# Nanobody loop replacements against a bS18 acetyltransferase

The target was [ribosomal protein bS18]-alanine N-acetyltransferase from Rhodobacterales.

Target sequence: MTPEALAALTHRAYRHLTPWSAAQFSQSLSNPHSLLATTEHAFVLGQIIVDEAEILALATDPDRQRTGEASRALTAFHTQAAARGATRVFLEVAAANDAARAFYSGQGYTRVGLRRAYYPRPDGTRDDAVIMSRSLP

Starting nanobody, numbered sequentially along the chain: QVQLQESGGGLVQAGGSLRLSCAGSGRPLINIDMAWFRQAPGKEREFVSSIEALFGTTVYRDSVKGRFTIARDNAANAVYLQMNSLKPEDTAVYYCAAEYRLRDEEYWGQGTQVTVSS

Here is the predicted structure of the unmutated complex.
Amino acid sequence: MTPEALAALTHRAYRHLTPWSAAQFSQSLSNPHSLLATTEHAFVLGQIIVDEAEILALATDPDRQRTGEASRALTAFHTQAAARGATRVFLEVAAANDAARAFYSGQGYTRVGLRRAYYPRPDGTRDDAVIMSRSLP
Amino acid sequence: QVQLQESGGGLVQAGGSLRLSCAGSGRPLINIDMAWFRQAPGKEREFVSSIEALFGTTVYRDSVKGRFTIARDNAANAVYLQMNSLKPEDTAVYYCAAEYRLRDEEYWGQGTQVTVSS
């Protein structure tokens, strides 16, 4: 999946985050620490630093939600991150993004932190970021 | 655990330049947001500049914009502050700070003195 395709997908899918540009995806993918796991209609992009993985972006085609593609992409990401030596995965999710938080909770993630007023919102207020984590494998 | 060590401070004439360095140890800084703060005697610590980890977006305090440049060197595990056109008002102890947002951890160096004479 190209940086342009990743950007187009997040632009269509994101409701709680500013979508990345194609240039931002290209820059992230050029990082030797990066890891991209994809399915036909979903992706997980992250990075592995020493023994920790971080999910930086995840999106599913909004027309293909609830088909299990996000779960399959995330499982692939976990497997590949563990193969690179990661023992834990971290991510940030907007506190107001109930669907994403429920998705990650269903994948074994738990809340480990909160960052107040981290995400800008369309109405000019800022949303908190919930930090979630799970162990690998 | 991240340890930070600043260096490069000193005495300089107004209009001169200094380059501050912040060396990290204990873990790579590549995914950690980095910043410089400064504190003059009798004043509160104030933000100077920051560089985010993900895309390298920089922010500058208005009074230093155009004169100071923050840069990250992941291979050296370091962050730098190039300070040009220094003014007496820039006199302060400069601190390097690291924010590891995934663990809600904050790390500070010991500081390095910058003195700008008239």

All structures and binding outcomes were predictions, with no affinity measurements behind them.

## CDR3 and its neighbouring loops

The CDR3 replacement p.Leu102Asn ranked far worse than the starting nanobody, which remained the working design. Leucine had rested against Glu54 and Phe90 on the target's strands, whereas asparagine kept only Phe90. In this setting, the polar amide apparently gave up packing without gaining a hydrogen bond.

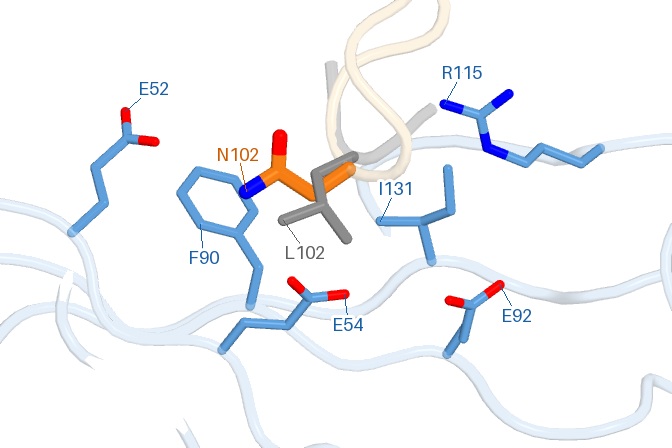
Binder p.Leu102Asn near target Glu54 and Phe90, with the old side chain gray, the new one orange and target residues blue. Here and below, any dashes link polar atoms that lie close in one sampled model; a bond that most other predictions lack is treated as absent in the text.

Combining p.Phe55Asp in CDR2 with p.Tyr100Asp, p.Arg101Asp and p.Leu102Trp in CDR3 was predicted to be strongly deleterious. The variant could not be placed reliably on the target. Binder Tyr100 had hydrogen-bonded to target Glu52, and binder Arg101 had formed salt bridges with target Glu54 and Glu92, so aspartates there were plausibly repelled.

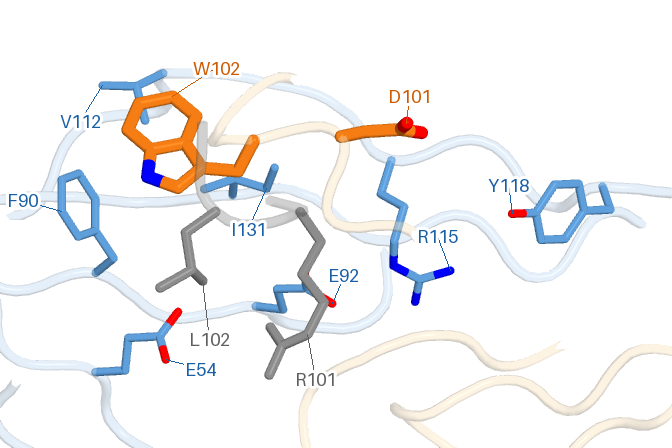
Binder p.Arg101Asp and p.Leu102Trp with target Glu54, Phe90, Glu92 and Arg115.

With p.Asn31Ser in CDR1, p.Leu54Val and p.Phe55Tyr in CDR2, and p.Tyr100Leu in CDR3, predicted affinity fell sharply. No dependable complex emerged. The original side chains had contacted target Ile49, Trp20, Leu56, Gln24 and Glu52, and with all three loops altered, no single replacement could be blamed.

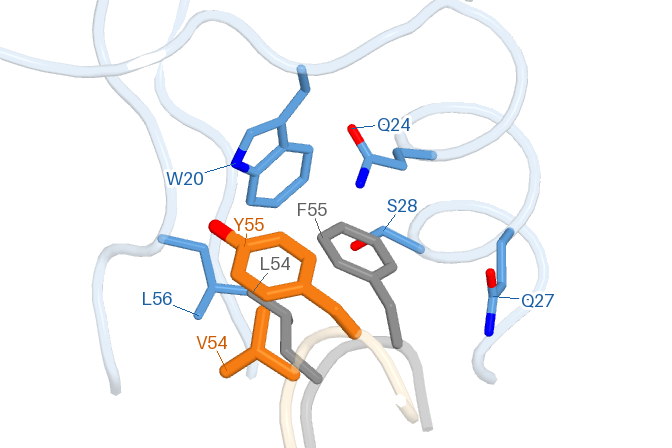
Binder p.Phe55Tyr and p.Leu54Val, overlaid on the earlier design's pose, near target Trp20, Gln24 and Leu56.

The CDR1 variant p.Arg27Trp ranked far worse, and its binding orientation was uncertain. Arginine had formed a salt bridge with target Glu52. Bulky, uncharged tryptophan could not reproduce that pairing, which probably contributed to the decline.

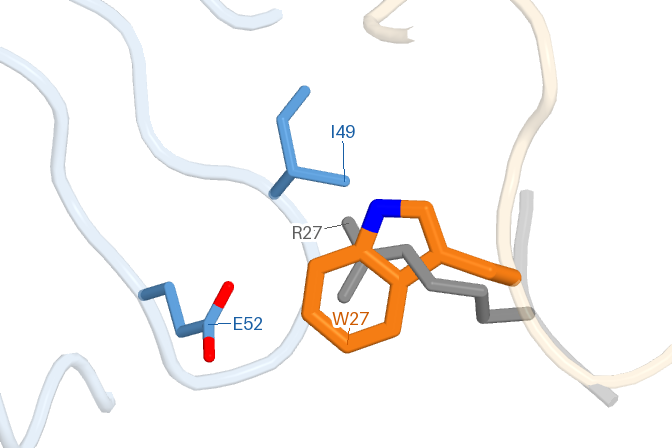
Binder p.Arg27Trp, superimposed on the earlier design's pose, beside target Ile49 and Glu52.

## Contacts along the target's strands

The CDR3 replacement p.Asp104Gln was predicted to be beneficial and entered the working design. Aspartate had only grazed target Arg115, while glutamine hydrogen-bonded to the backbone of target Leu114 and lay against target Ile131. Its extra methylene and hydrogen-donating amide seemed to provide the reach and chemistry to engage the strand.

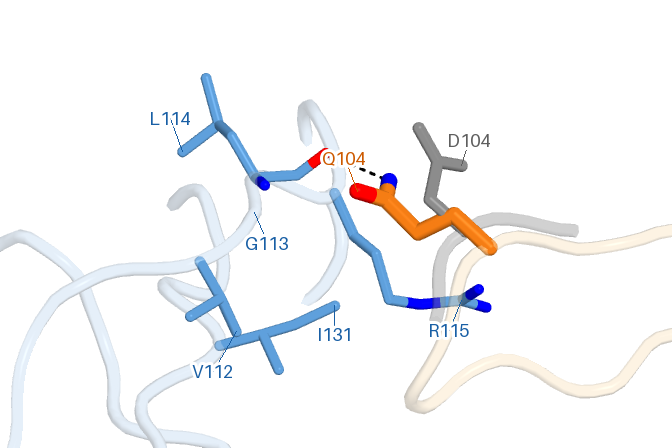
Binder p.Asp104Gln with target Leu114, Arg115 and Ile131.

When p.Ile32Met in CDR1 accompanied p.Tyr100Arg, p.Arg101Lys and p.Leu102Asn in CDR3, the modelled interface improved, and all four were carried forward. Binder Arg100 made a salt bridge to target Glu52 in place of tyrosine's hydrogen bond. Binder Lys101 gave up the bridges to target Glu54 and Glu92, hydrogen-bonded to target Tyr118, and stayed against target Arg115 despite their like charges. Binder Asn102 preserved the packing with target Glu54 and Phe90 and added a hydrogen bond to the former. Neither residue at binder position 32 touched the target consistently.

Elsewhere, binder Arg27 gained a salt bridge to target Asp51 and a hydrogen bond to the target Ile49 backbone, and binder Asn31 gained a hydrogen bond to target Glu54. No replacement could be credited individually. However, p.Leu102Asn had fared poorly alone, which suggested that its value depended on its neighbours.

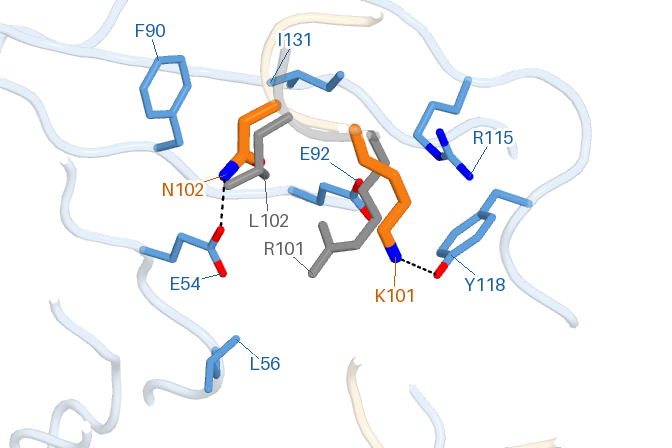
Binder p.Arg101Lys and p.Leu102Asn with target Glu54, Phe90, Glu92, Arg115 and Tyr118.

A variant carrying p.Ile30Leu and p.Asp33Pro in CDR1, p.Phe55Leu in CDR2 and p.Asn102Met in CDR3 ranked worse than the new working design. Methionine extended the packing to target Leu91 and Glu92, but target Glu54 lost its hydrogen bonds from binder positions 31 and 102. Binder position 55 also lost target Trp20. The added nonpolar contact may not have repaid these losses.

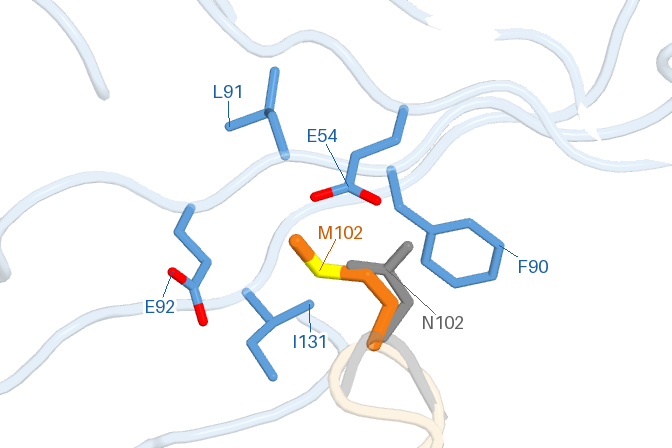
Binder p.Asn102Met with target Glu54, Phe90, Leu91 and Glu92.

## The patches around target Trp20 and Ile49

Predicted affinity dropped steeply with p.Leu54Glu and p.Phe55Leu in CDR2 plus p.Arg103Lys and p.Gln104Arg in CDR3. The binding mode was unresolved. Binder Leu54 had nestled against target Trp20 and Leu56, a nonpolar patch likely to disfavour a carboxylate, although the other replacements could also have contributed.

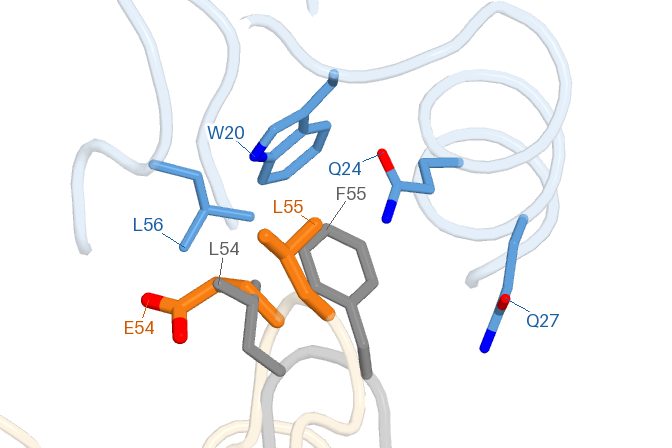
Binder p.Leu54Glu and p.Phe55Leu near target Trp20, Gln24 and Leu56.

On its own, p.Pro28Met in CDR1 was predicted to be highly deleterious and yielded no trustworthy complex. Proline had sat against target Ile49 and Val50. Methionine is also nonpolar, so the ring's shape or its restraint of the backbone probably mattered more than hydrophobicity alone.

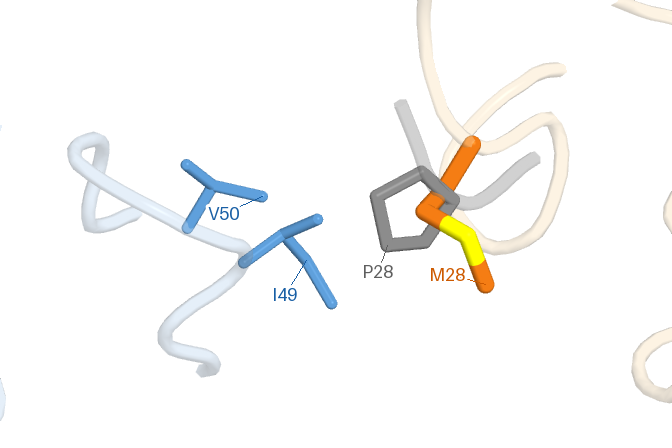
Binder p.Pro28Met beside target Ile49 and Val50.

The CDR1 replacements p.Pro28Leu, p.Ile30Gln and p.Asp33Trp, together with p.Arg100Tyr in CDR3, ranked far worse and left the nanobody's placement in doubt. Possible causes included removal of the proline, a polar group where binder Ile30 had met target His33 and Ile49, and loss of a positive partner for target Glu52.

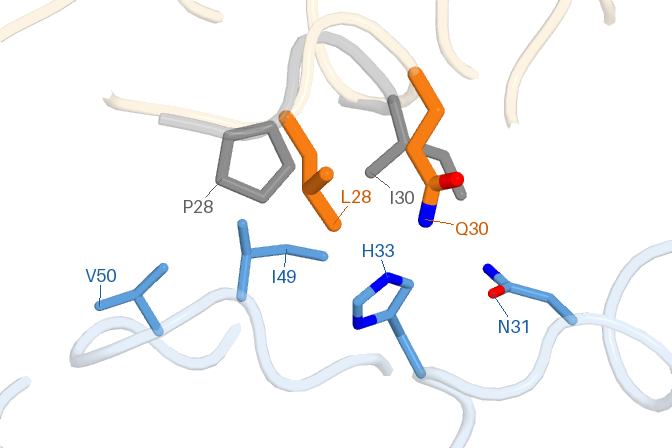
Binder p.Ile30Gln and p.Pro28Leu, overlaid on the earlier design's pose, near target His33, Ile49 and Val50.

## The charged centre and its flanking contacts

The modelled interface deteriorated severely with p.Lys101Gly in CDR3, and the variant's contacts could not be assigned. Lysine had lain along target Arg115 and hydrogen-bonded to target Tyr118. Removing that side chain and loosening the backbone presumably cost more than any relief of charge repulsion returned.

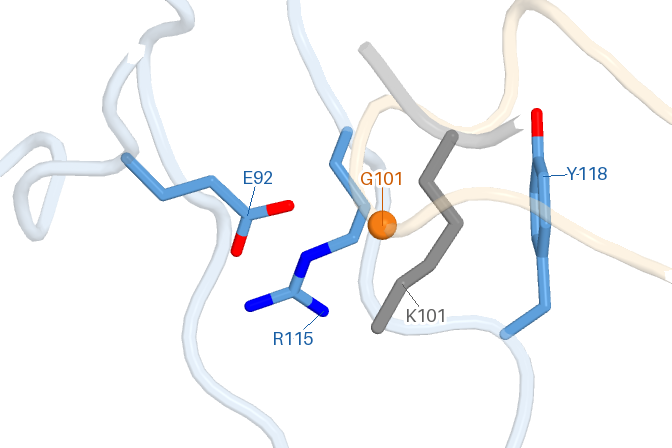
Binder p.Lys101Gly with target Glu92, Arg115 and Tyr118.

Further along CDR3, p.Arg103Ile lowered predicted affinity. Isoleucine still touched target Phe90 and removed a positive charge near target Arg88, but it lost the salt bridge to target Glu52. That attraction appeared to outweigh the nearby repulsion.

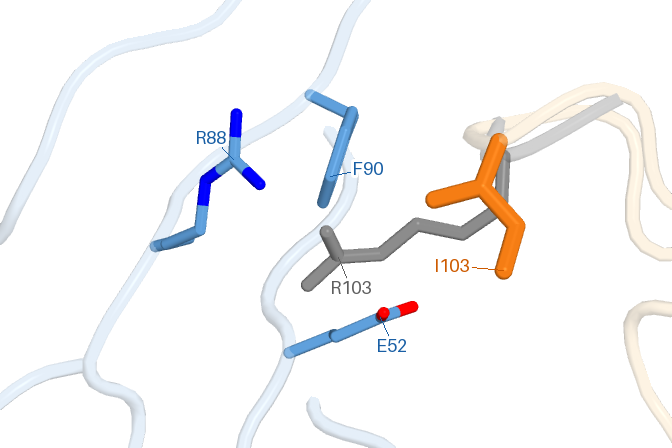
Binder p.Arg103Ile with target Glu52, Arg88 and Phe90.

The CDR3 combination p.Arg100His, p.Lys101Arg, p.Asn102Leu and p.Gln104Glu ranked far worse. Arginine regained a salt bridge to target Glu92, and leucine packed more broadly. However, histidine offered target Glu52 only a hydrogen bond, leucine could not hydrogen-bond to target Glu54, and glutamate merely brushed target Leu114, Arg115 and Ile131. Binder Pro28 also lost target Val50. Together, these losses seemed to dominate.

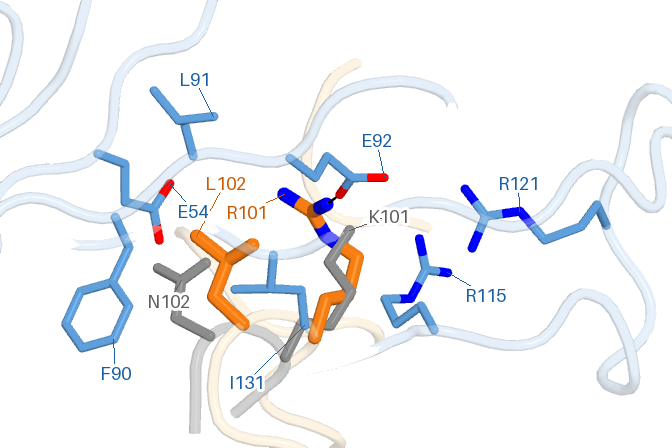
Binder p.Lys101Arg and p.Asn102Leu with target Glu54, Phe90, Glu92, Arg115 and Ile131.

With p.Pro28Ala in CDR1, predicted affinity fell sharply, and no reliable binding geometry was found. A small side chain thus failed to stand in for proline beside target Ile49 and Val50, as a long one had, supporting a role for the ring itself.

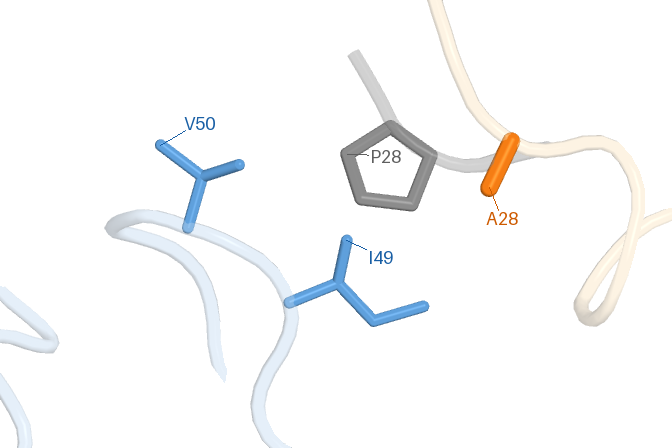
Binder p.Pro28Ala beside target Ile49 and Val50.

Joining p.Pro28Leu and p.Ile30Ala in CDR1 with p.Arg100Tyr and p.Lys101Met in CDR3 was predicted to be strongly deleterious. The complex was poorly defined. Losing the proline might have sufficed, but the variant also trimmed a side chain facing target Ile49 and removed the charged partners of target Glu52 and Tyr118 at binder positions 100 and 101.

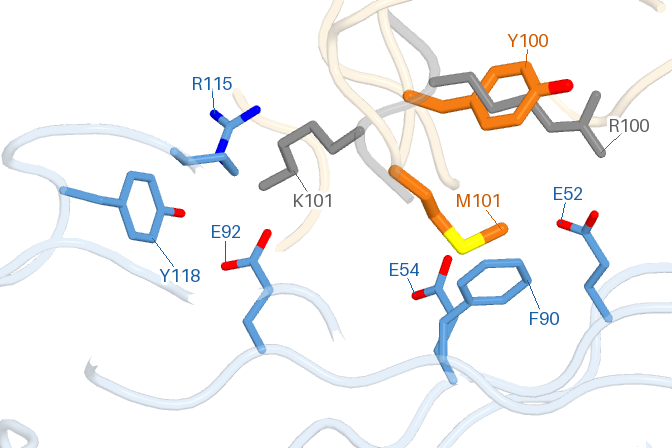
Binder p.Lys101Met and p.Arg100Tyr, superimposed on the earlier design's pose, near target Glu52, Arg115 and Tyr118.

Restoring the starting CDR3 through p.Arg100Tyr, p.Lys101Arg, p.Asn102Leu and p.Gln104Asp ranked worse. Arginine formed salt bridges with target Glu54 and Glu92, and aspartate with target Arg115. Yet binder position 100 reverted to a hydrogen bond with target Glu52, and the hydrogen bonds from binder positions 31 and 102 to target Glu54 disappeared, as did the bond to the target Leu114 backbone. The new ion pairs apparently did not compensate for this network.

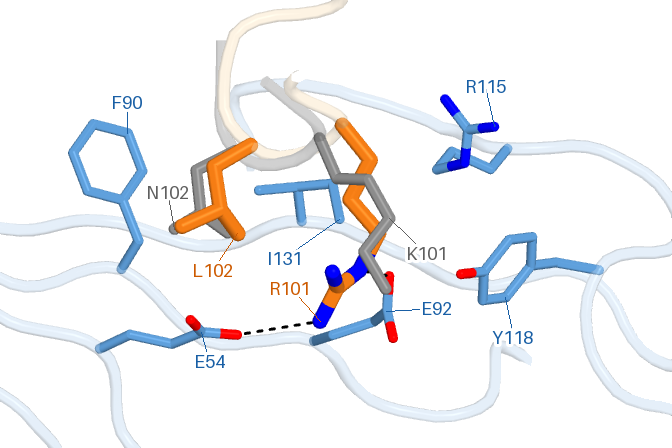
Binder p.Lys101Arg and p.Asn102Leu with target Glu54, Phe90, Glu92, Arg115 and Tyr118.

The modelled interface deteriorated with p.Phe55Leu alone in CDR2. Both side chains touched target Trp20 and the target's helical Gln24, so the contacts did not explain the difference. An aromatic ring may simply have fitted better against the tryptophan.

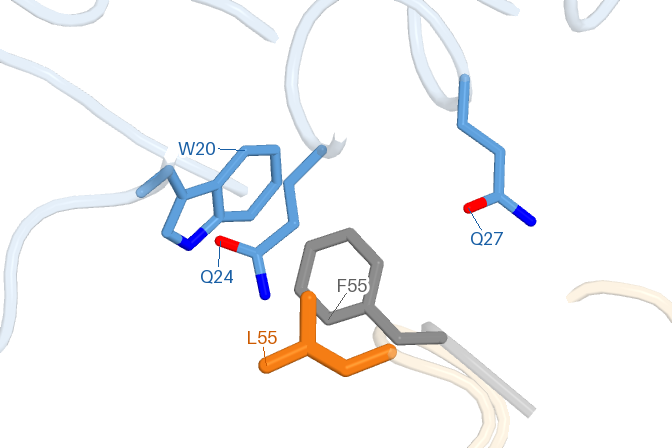
Binder p.Phe55Leu with target Trp20, Gln24 and Gln27.

## The interface as a whole

The best design carried p.Ile32Met, p.Tyr100Arg, p.Arg101Lys, p.Leu102Asn and p.Asp104Gln. It ranked far better than the starting nanobody, and its interface was predicted with confidence.

Final sequence: QVQLQESGGGLVQAGGSLRLSCAGSGRPLINMDMAWFRQAPGKEREFVSSIEALFGTTVYRDSVKGRFTIARDNAANAVYLQMNSLKPEDTAVYYCAAERKNRQEEYWGQGTQVTVSS

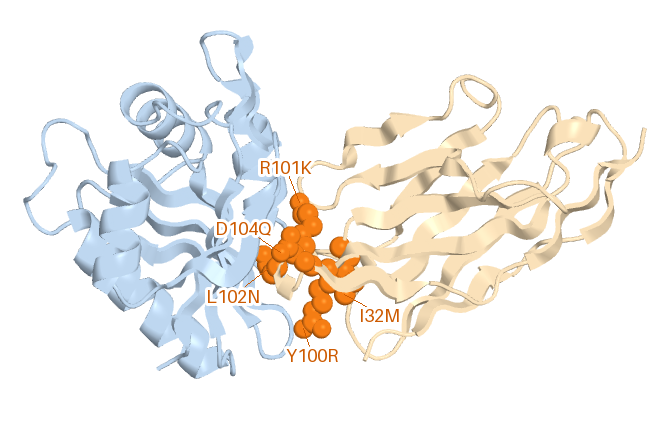
The final complex, with the target pale blue, the binder pale orange and side chains differing from the start as orange spheres.

The predictions favoured arginines at binder positions 27, 100 and 103, facing target Asp51 and Glu52. They also favoured neutral amides, with binder Gln104 reaching the target Leu114 backbone and binder Asn31 and Asn102 bonding to target Glu54, although Asn102 succeeded only in combination. Binder Lys101 supplied a long side chain reaching target Tyr118, while binder Glu99, which was never varied, paired with target Arg115.

Around this polar centre, the models preferred binder Pro28 and Ile30 against target Ile49, and nonpolar binder Leu54 and aromatic Phe55 against target Trp20. They disfavoured replacing binder Pro28, removing the charge at binder position 27 or 103, and reducing binder Lys101 to glycine. Acidic replacements in CDR2 and CDR3 also appeared best avoided, although they were tested only alongside other changes.